Mutating a minibinder against an Hpt domain-containing protein

The starting design is a helical minibinder of 66 residues that rests its first and third helices against an Hpt domain-containing protein from Hymenobacter sp. Nothing here is tested at the bench: the structures and all effects on binding are a model's predictions.

Target sequence, possibly one domain of the protein: MQQPSGFLSKLGVEVGRELSAPQLRQLGGAEFAADLYTEFTEETTGLLQQANAAWQARDVPALHPLLHQLKGTAGTLGITALAEQALTLEQAIKHNKNHDLGAGLAELNRRFEYFMDQSATLLTPAM

Starting binder sequence: MSEPARRLQEILERFLAEGSTSESVRDFRREVRAVEGEVYDEEAEAILNLLEYIITREEKKLARAQ

In silico complex, binder last:
């Protein structure tokens, strides 16, 4: 009874929105995809350090562009969970709901840790 | 695949096959911008965003080497 979404992906239903790890591998090869994820991980580690420091200082103007950058980069690489949380925080700033930012950043850090834990699996074709 | 998406994928394939110099990266950015105005579908937009991302990273890498 279960027809997994993978069947629809074989038909190209996912094409044209965001580039997932399989699509990145298809476009540029496994090494290309791995390099993108490695560089994203390095850049995002630094970005989150700066975001956490900005929040500790309550420097919301410094925090906003960091979240905007993360949203864009994660979105480009198809890391949707990160992009969505970064957008949520950006919207909170735009609507002056800063009391949510501490919990939101904690969730963003958790999603990044999950991505790092899963990244090798996402880049490996099988097994 | 739309014509802009096909053109962007061809640019990506050449970019990945060639070594990066300041000149080649400028040429690739020019090629991408020539297609940008013709993009109308999500697939082309995704490839466009990826190209802008990797070209920018190569530009930073080349600037650091100087």
């Amino acid at each position: 009874m279960q027809q997994p979404s993978g069947f629809l992906s074989k038909l190209g239903v996912e094409v044209g929105r965001e580039l997932s790890a399989p699509q990145l591998r298809q476009l540029g090869g496994a090494e290309f995809a791995a390099d993108l994820y490695t560089e994203f991980t390095e850049e995002t580690t630094g970005l989150l350090q700066q975001a956490n420091a900005a929040w500790q200082a309550r420097d919301v103007p410094a925090l906003h562009p960091l979240l905007h950058q993360l949203k864009g980069t994660a979105g480009t690489l198809g890391i949707t969970a990160l992009a969505e949380q970064a957008l949520t925080l950006e919207q909170a700033i735009k609507h002056n709901k800063n009391h949510d930012l501490g919990a939101g950043l904690a969730e963003l850090n958790r999603r990044f840790e999950y991505f790092m834990d899963q990244s090798a699996t996402l880049l490996t074709p099988a097994m | 695949m739309s014509e802009p998406a096909r053109r962007l994928q061809e640019i990506l394939e050449r970019f990945l096959a060639e070594g990066s110099t300041s000149e080649s990266v400028r040429d690739f950015r020019r090629e991408v911008r020539a297609v940008e105005g013709e993009v109308y579908d999500e697939e082309a937009e995704a490839i466009l965003n990826l190209l802008e991302y990797i070209i920018t990273r190569e530009e930073k890498k080349l600037a650091r080497a100087q």

On helix 1, binder Q9 and L12 lie against target L27, and binder L16 meets target F32. On helix 3, binder A46, L50 and I54 cover a nonpolar patch made of target L19, L24 and F32, while binder Y53 sits among target L36, T73, T76 and L77. Salt bridges flank this stretch, joining binder E42 to target R17 and binder R57 to target E39 and E43. Each round mutates the binder and is compared with the reference, the best design up to that point.

1. What does K61R do, at a helix 3 lysine that makes no lasting contact with the target? It is predicted to be tolerated, and the starting design stays the reference. The arginine finds no steady partner either, so the swap probably just exchanges one exposed positive side chain for another.

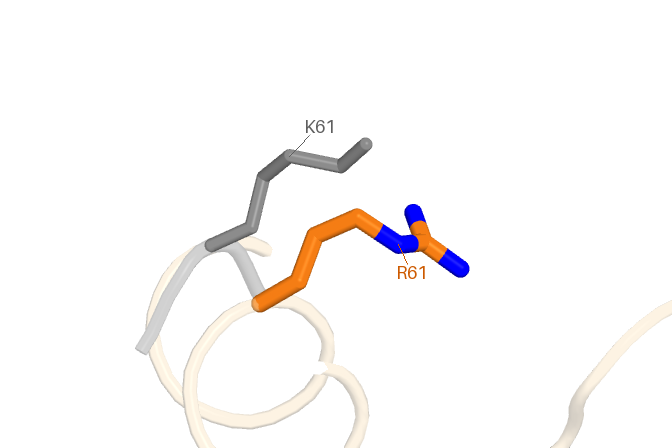
K61R, with the old side chain gray and the new one orange; target residues, blue in the close-ups, are too distant to be drawn here. In every panel, a dashed line is a polar contact in that particular model; the text follows the consensus of the predictions, so the two can differ.

2. How does E42P fare, given that this helix 3 glutamate touches target G16 and forms a salt bridge with target R17? Predicted affinity is about unchanged, and the mutation is not kept. The proline has no persistent contact with the target, which suggests that the salt bridge adds little. Exposed ion pairs often contribute little because water already solvates both charges well.

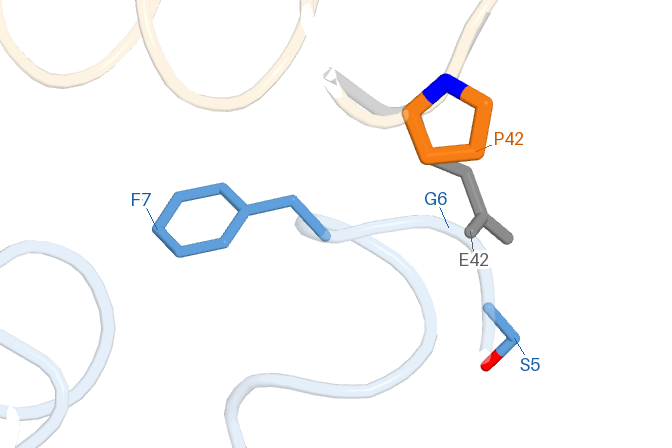
E42P with target S5, G6 and F7, the old binder laid onto the new pose.

3. What follows from N49D, at a helix 3 asparagine that only grazes target T76? Predicted affinity rises sharply, and this design becomes the reference. The aspartate still only grazes T76. Elsewhere, binder Q9 gains a hydrogen bond to the backbone of target Q26, and binder L12 reaches target F32 as binder L50 leaves it. Adding a negative charge with almost no change of shape may shift how the binder settles, but the contacts at position 49 do not explain the gain.

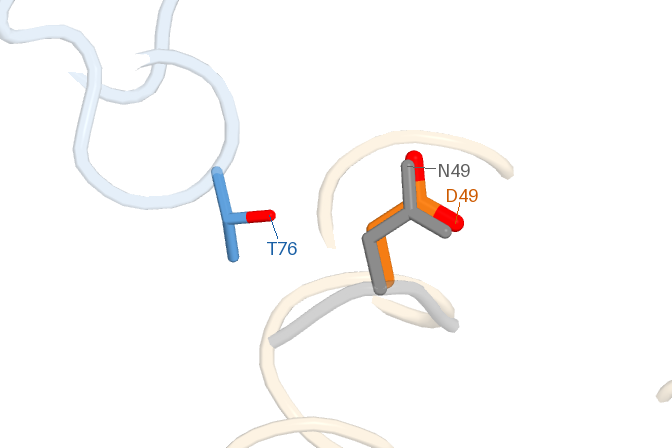
N49D beside target T76.

4. What is the effect of Y53V, where the helix 3 tyrosine lies against target T73, T76 and L77? The predicted effect is strongly negative, so the tyrosine stays. Valine reaches only T76, and binder L16 loses a contact with target G28. A new salt bridge between binder D49 and target R17 does not make up the difference. A short, branched side chain probably cannot fill the space that the aromatic ring occupies.

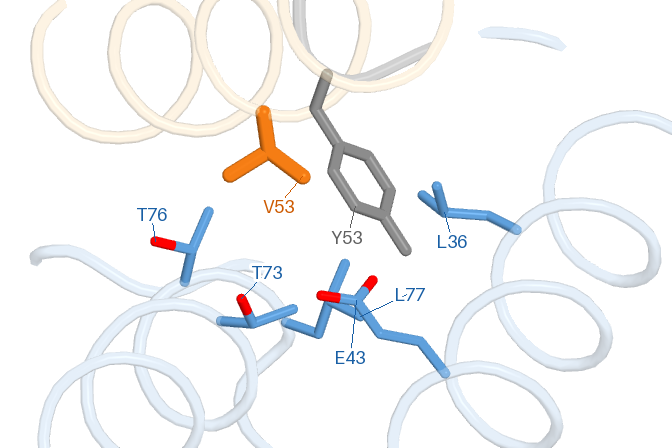
Y53V with target L36, E43, T73, T76 and L77.

5. How does the design respond to I54V, at a helix 3 isoleucine resting on target F32? The mutation is computed to be favorable and joins N49D in the reference. Valine keeps the contact with F32, while binder L50 returns to that ring and binder Y53 regains target L36. Removing a single carbon plausibly lets the neighboring side chains settle closer to the target.

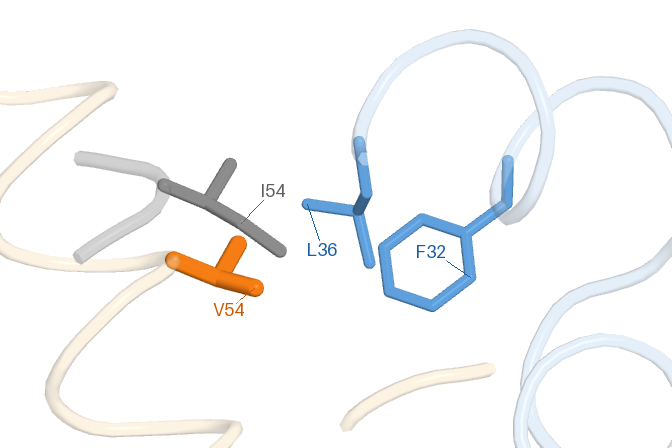
I54V with target F32 and L36.

6. What comes of Q9M+L16A+E42N+A46L? On helix 1, binder Q9 hydrogen bonds to the backbone of target Q26 and touches target L27, and binder L16 covers target G28 and F32. On helix 3, binder E42 now hydrogen bonds to target S5, and binder A46 meets target L19. The set is predicted to be highly damaging and is dropped. The model cannot place this variant reliably, so its contacts are unknown. Methionine lacks glutamine's amide, alanine offers less nonpolar surface, and leucine at 46 may crowd target L19, but no single mutation can be blamed.

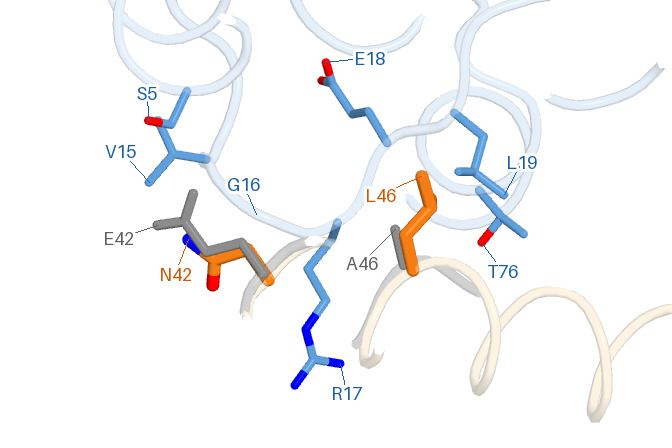
A46L+E42N with target S5, V15, G16, R17, E18, L19 and T76, the variant laid onto the earlier design's pose.

7. What happens with Q9Y alone, replacing the glutamine that bonds to the backbone of target Q26 and leans on target L27? Predicted affinity falls steeply, and the reference keeps Q9. Tyrosine still touches L27, but the hydrogen bond is gone. The likely lesson is that nonpolar contact is not enough here: a flexible amide can reach the target backbone where a hydroxyl on a rigid ring does not.

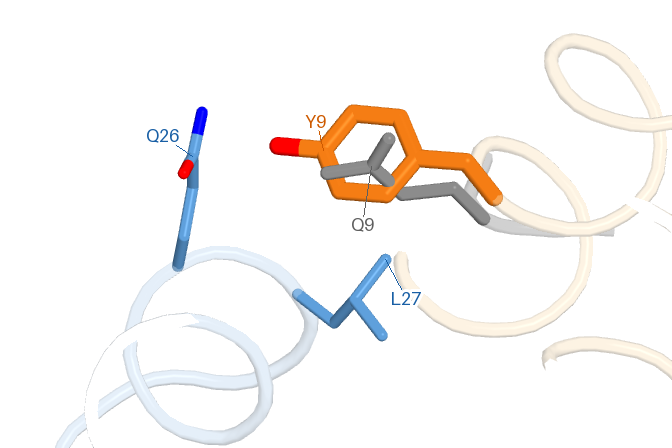
Q9Y beside target Q26 and L27.

8. How does L12I+A46K+D49Q+K61S compare with the reference? There, binder L12 touches target L27 and F32, binder A46 meets target L19, binder D49 brushes target T76, and binder K61 now forms a salt bridge with target E39. The combination is computed to be very unfavorable and is not kept. No dependable binding arrangement emerges. Possible causes include a long, charged lysine facing a target leucine, altered branching at 12, and the charges removed at 49 and 61. As in round 6, A46 is enlarged alongside other mutations, so its share is uncertain.

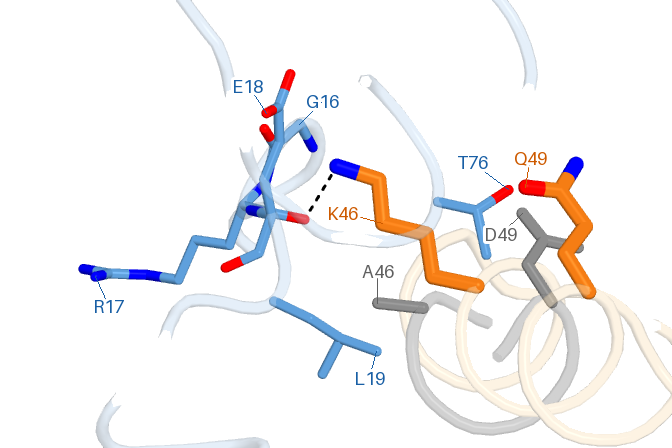
A46K+D49Q with target G16, R17, E18, L19 and T76.

9. What does E38D+E42P+K61R+Q66A do? Binder E38, on helix 2, and Q66, at the chain's end, have no regular target partner, whereas binder E42 hydrogen bonds to target S5 and binder K61 pairs with target E39. The predicted effect is negative by a wide margin, and the reference stands. Proline only skims S5, arginine does not hold the salt bridge, and binder L12 loses target F32; positions 38 and 66 remain out of contact. E42P and K61R are each tolerated in the starting design, where the S5 bond and the K61 salt bridge are absent. Their cost may therefore depend on the background, though the other mutations could also matter.

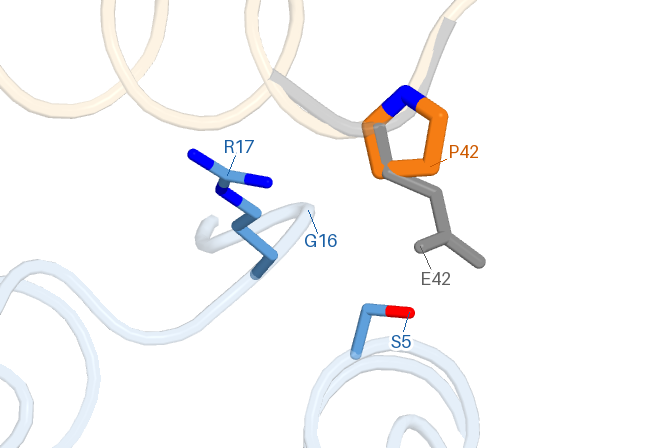
E42P with target S5, G16 and R17, the old binder laid onto the new pose.

10. What results from A46T+L50H+Y53L+R57D, all on helix 3? Binder A46 touches target L19, and binder L50 sits among target L19, L24, F32 and T76. Binder Y53 meets target L36, T73 and L77, and binder R57 forms a salt bridge with target E39. Predicted affinity falls a long way, and the set is discarded. The variant's position on the target is too uncertain to assign contacts. Plausibly, the more polar threonine and histidine suit the nonpolar patch poorly, leucine lacks tyrosine's reach, and aspartate repels target E39, but these effects cannot be separated.

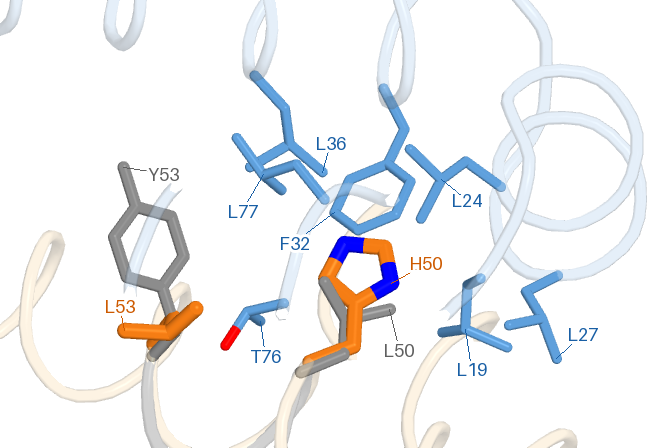
Y53L+L50H with target L19, L24, L27, F32, L36, T76 and L77, the variant laid onto the earlier design's pose.

11. What about R6E, a charge reversal at a helix 1 residue with no sustained target contact? The predicted effect is neutral, and the reference keeps its arginine. Glutamate does not engage the target either, so the charge here probably has little bearing on the interface.

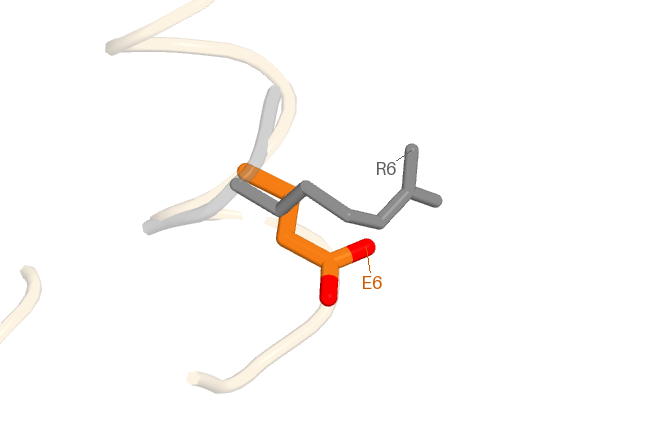
R6E, with no target residue near enough to draw.

12. How does E3P fare, at a glutamate early in helix 1 that does not engage the target? It is predicted to be tolerated, without being carried forward. The proline likewise has no target partner. Proline tends to disrupt the middle of a helix, but a first turn often accepts it, which may be the case here.

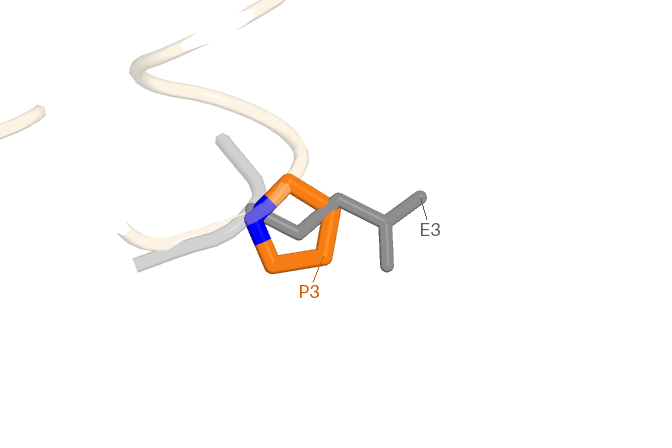
E3P, with no target residue close enough to show.

13. What does P4Q do to the next residue in helix 1, also without a target partner? Predicted affinity holds about level, and the reference is unchanged. Glutamine picks up no lasting contact. Together with rounds 11 and 12, this suggests that the start of helix 1 has some freedom to vary.

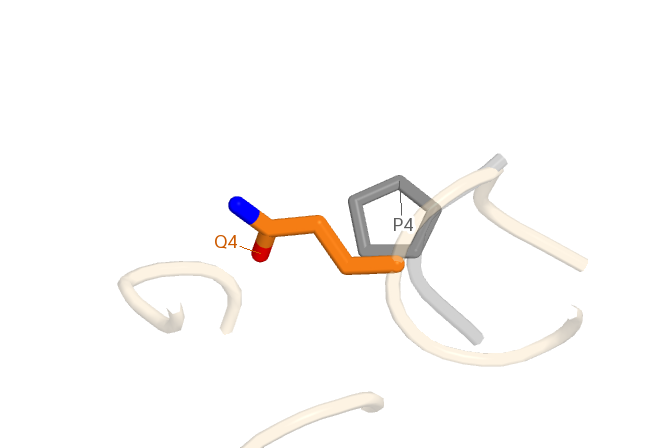
P4Q, with no target residue within drawing range.

14. What is the effect of E45L, at a helix 3 glutamate that makes no consistent contact with the target? It is computed to be strongly unfavorable, so the glutamate stays. Leucine makes no steady contact either, yet binder L12 loses target F32 and binder L16 loses target G28. The contacts at position 45 do not explain this. One possibility is that a negative charge in the vicinity of target R17 helps orient the whole binder, which would also fit the result of N49D.

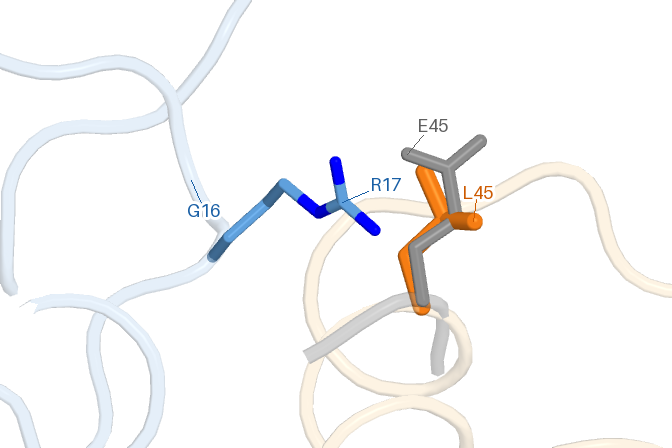
E45L with target G16 and R17.

15. What follows from E13Q+R57M+K61H+Q66A? Binder E13, on helix 1, just brushes target L27, binder R57 and K61 both form salt bridges with target E39, and binder Q66 has no target partner. The set is predicted to be advantageous and enters the reference. Binder Q13 hydrogen bonds to the backbone of target L27, binder M57 lies along target L36 and E39, and binder H61 hydrogen bonds to that same E39; binder A66 stays out of contact. Binder Y53 also gains contact with target E39 and hydrogen bonds to target E43 and the backbone of target F40. Glutamine can donate a hydrogen bond that charged glutamate cannot, and methionine may leave the tyrosine room to settle, but the credit belongs to the set as a whole.

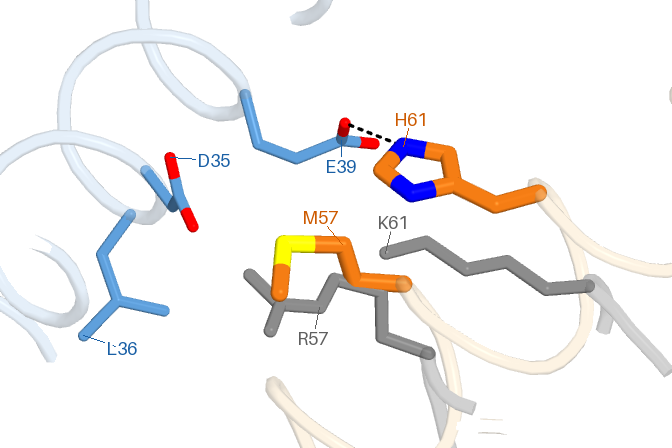
R57M+K61H with target D35, L36 and E39.

16. How does the design respond to Q9V+Y53S+M57L+K60L? Binder Q9 engages target L27 and the backbone of target Q26. Binder Y53 sits among target L36, E39, T73 and L77, with hydrogen bonds to target F40 and E43. Binder M57 touches target L36 and E39, and binder K60, on helix 3, forms a salt bridge with that glutamate. The mutations are predicted to be severely damaging and are not kept. The model finds no trustworthy placement for the variant. The small serine at 53 and the missing amide at 9 are likely causes, given rounds 4 and 7, though the other two mutations may contribute.

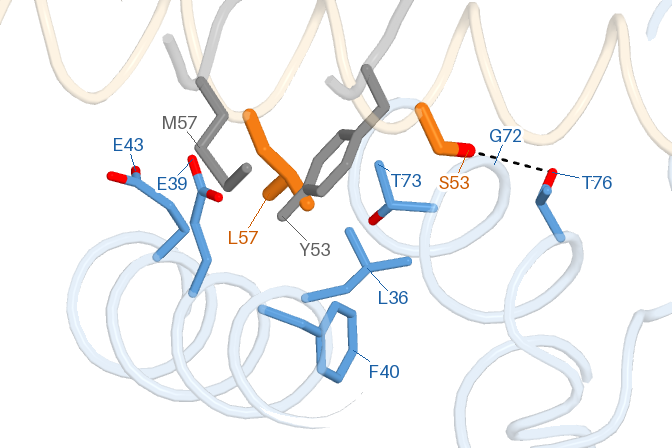
Y53S+M57L with target L36, E39, F40, E43, G72, T73 and T76.

The best design overall comes from round 15 and carries E13Q+N49D+I54V+R57M+K61H+Q66A. Its predicted binding is far better than that of the starting design, and its interface is modelled with confidence.

Final binder sequence: MSEPARRLQEILQRFLAEGSTSESVRDFRREVRAVEGEVYDEEAEAILDLLEYVITMEEKHLARAA

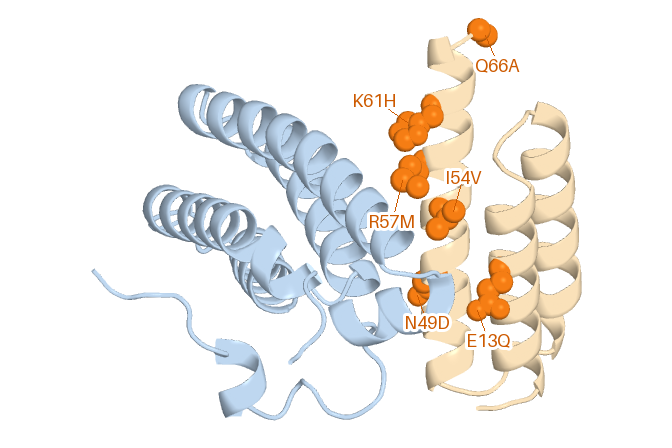
The whole final complex, with the target pale blue, the binder pale orange and the side chains that differ from the start as orange spheres.

Against this target, the predictions favor a nonpolar center edged with hydrogen bonds. Binder L12, L16, A46, I47, L50 and V54 cover the surface formed by target L19, L24, L27, G28 and F32, with valine preferred to isoleucine at 54. Binder position 53 favors tyrosine, whose ring lies among target L36, E39, T73 and L77 while it hydrogen bonds to target E43 and the F40 backbone. On helix 1, glutamines at 9 and 13 reach the backbone of target Q26 and L27, with the firmer evidence at 9. Binder M57, K60 and H61 surround target E39, although none is tested alone. Acidic side chains are favored at binder 45 and 49 despite making little direct contact.

The predictions argue against shrinking binder Y53, trading the amide of binder Q9 for a ring, or making binder E45 hydrophobic. On the weaker evidence of combined mutations, they also discourage enlarging binder A46, putting a polar residue at 50, or facing target E39 with an acid at 57. Binder positions 3, 4 and 6 accept the mutations tried, but offer no predicted gain.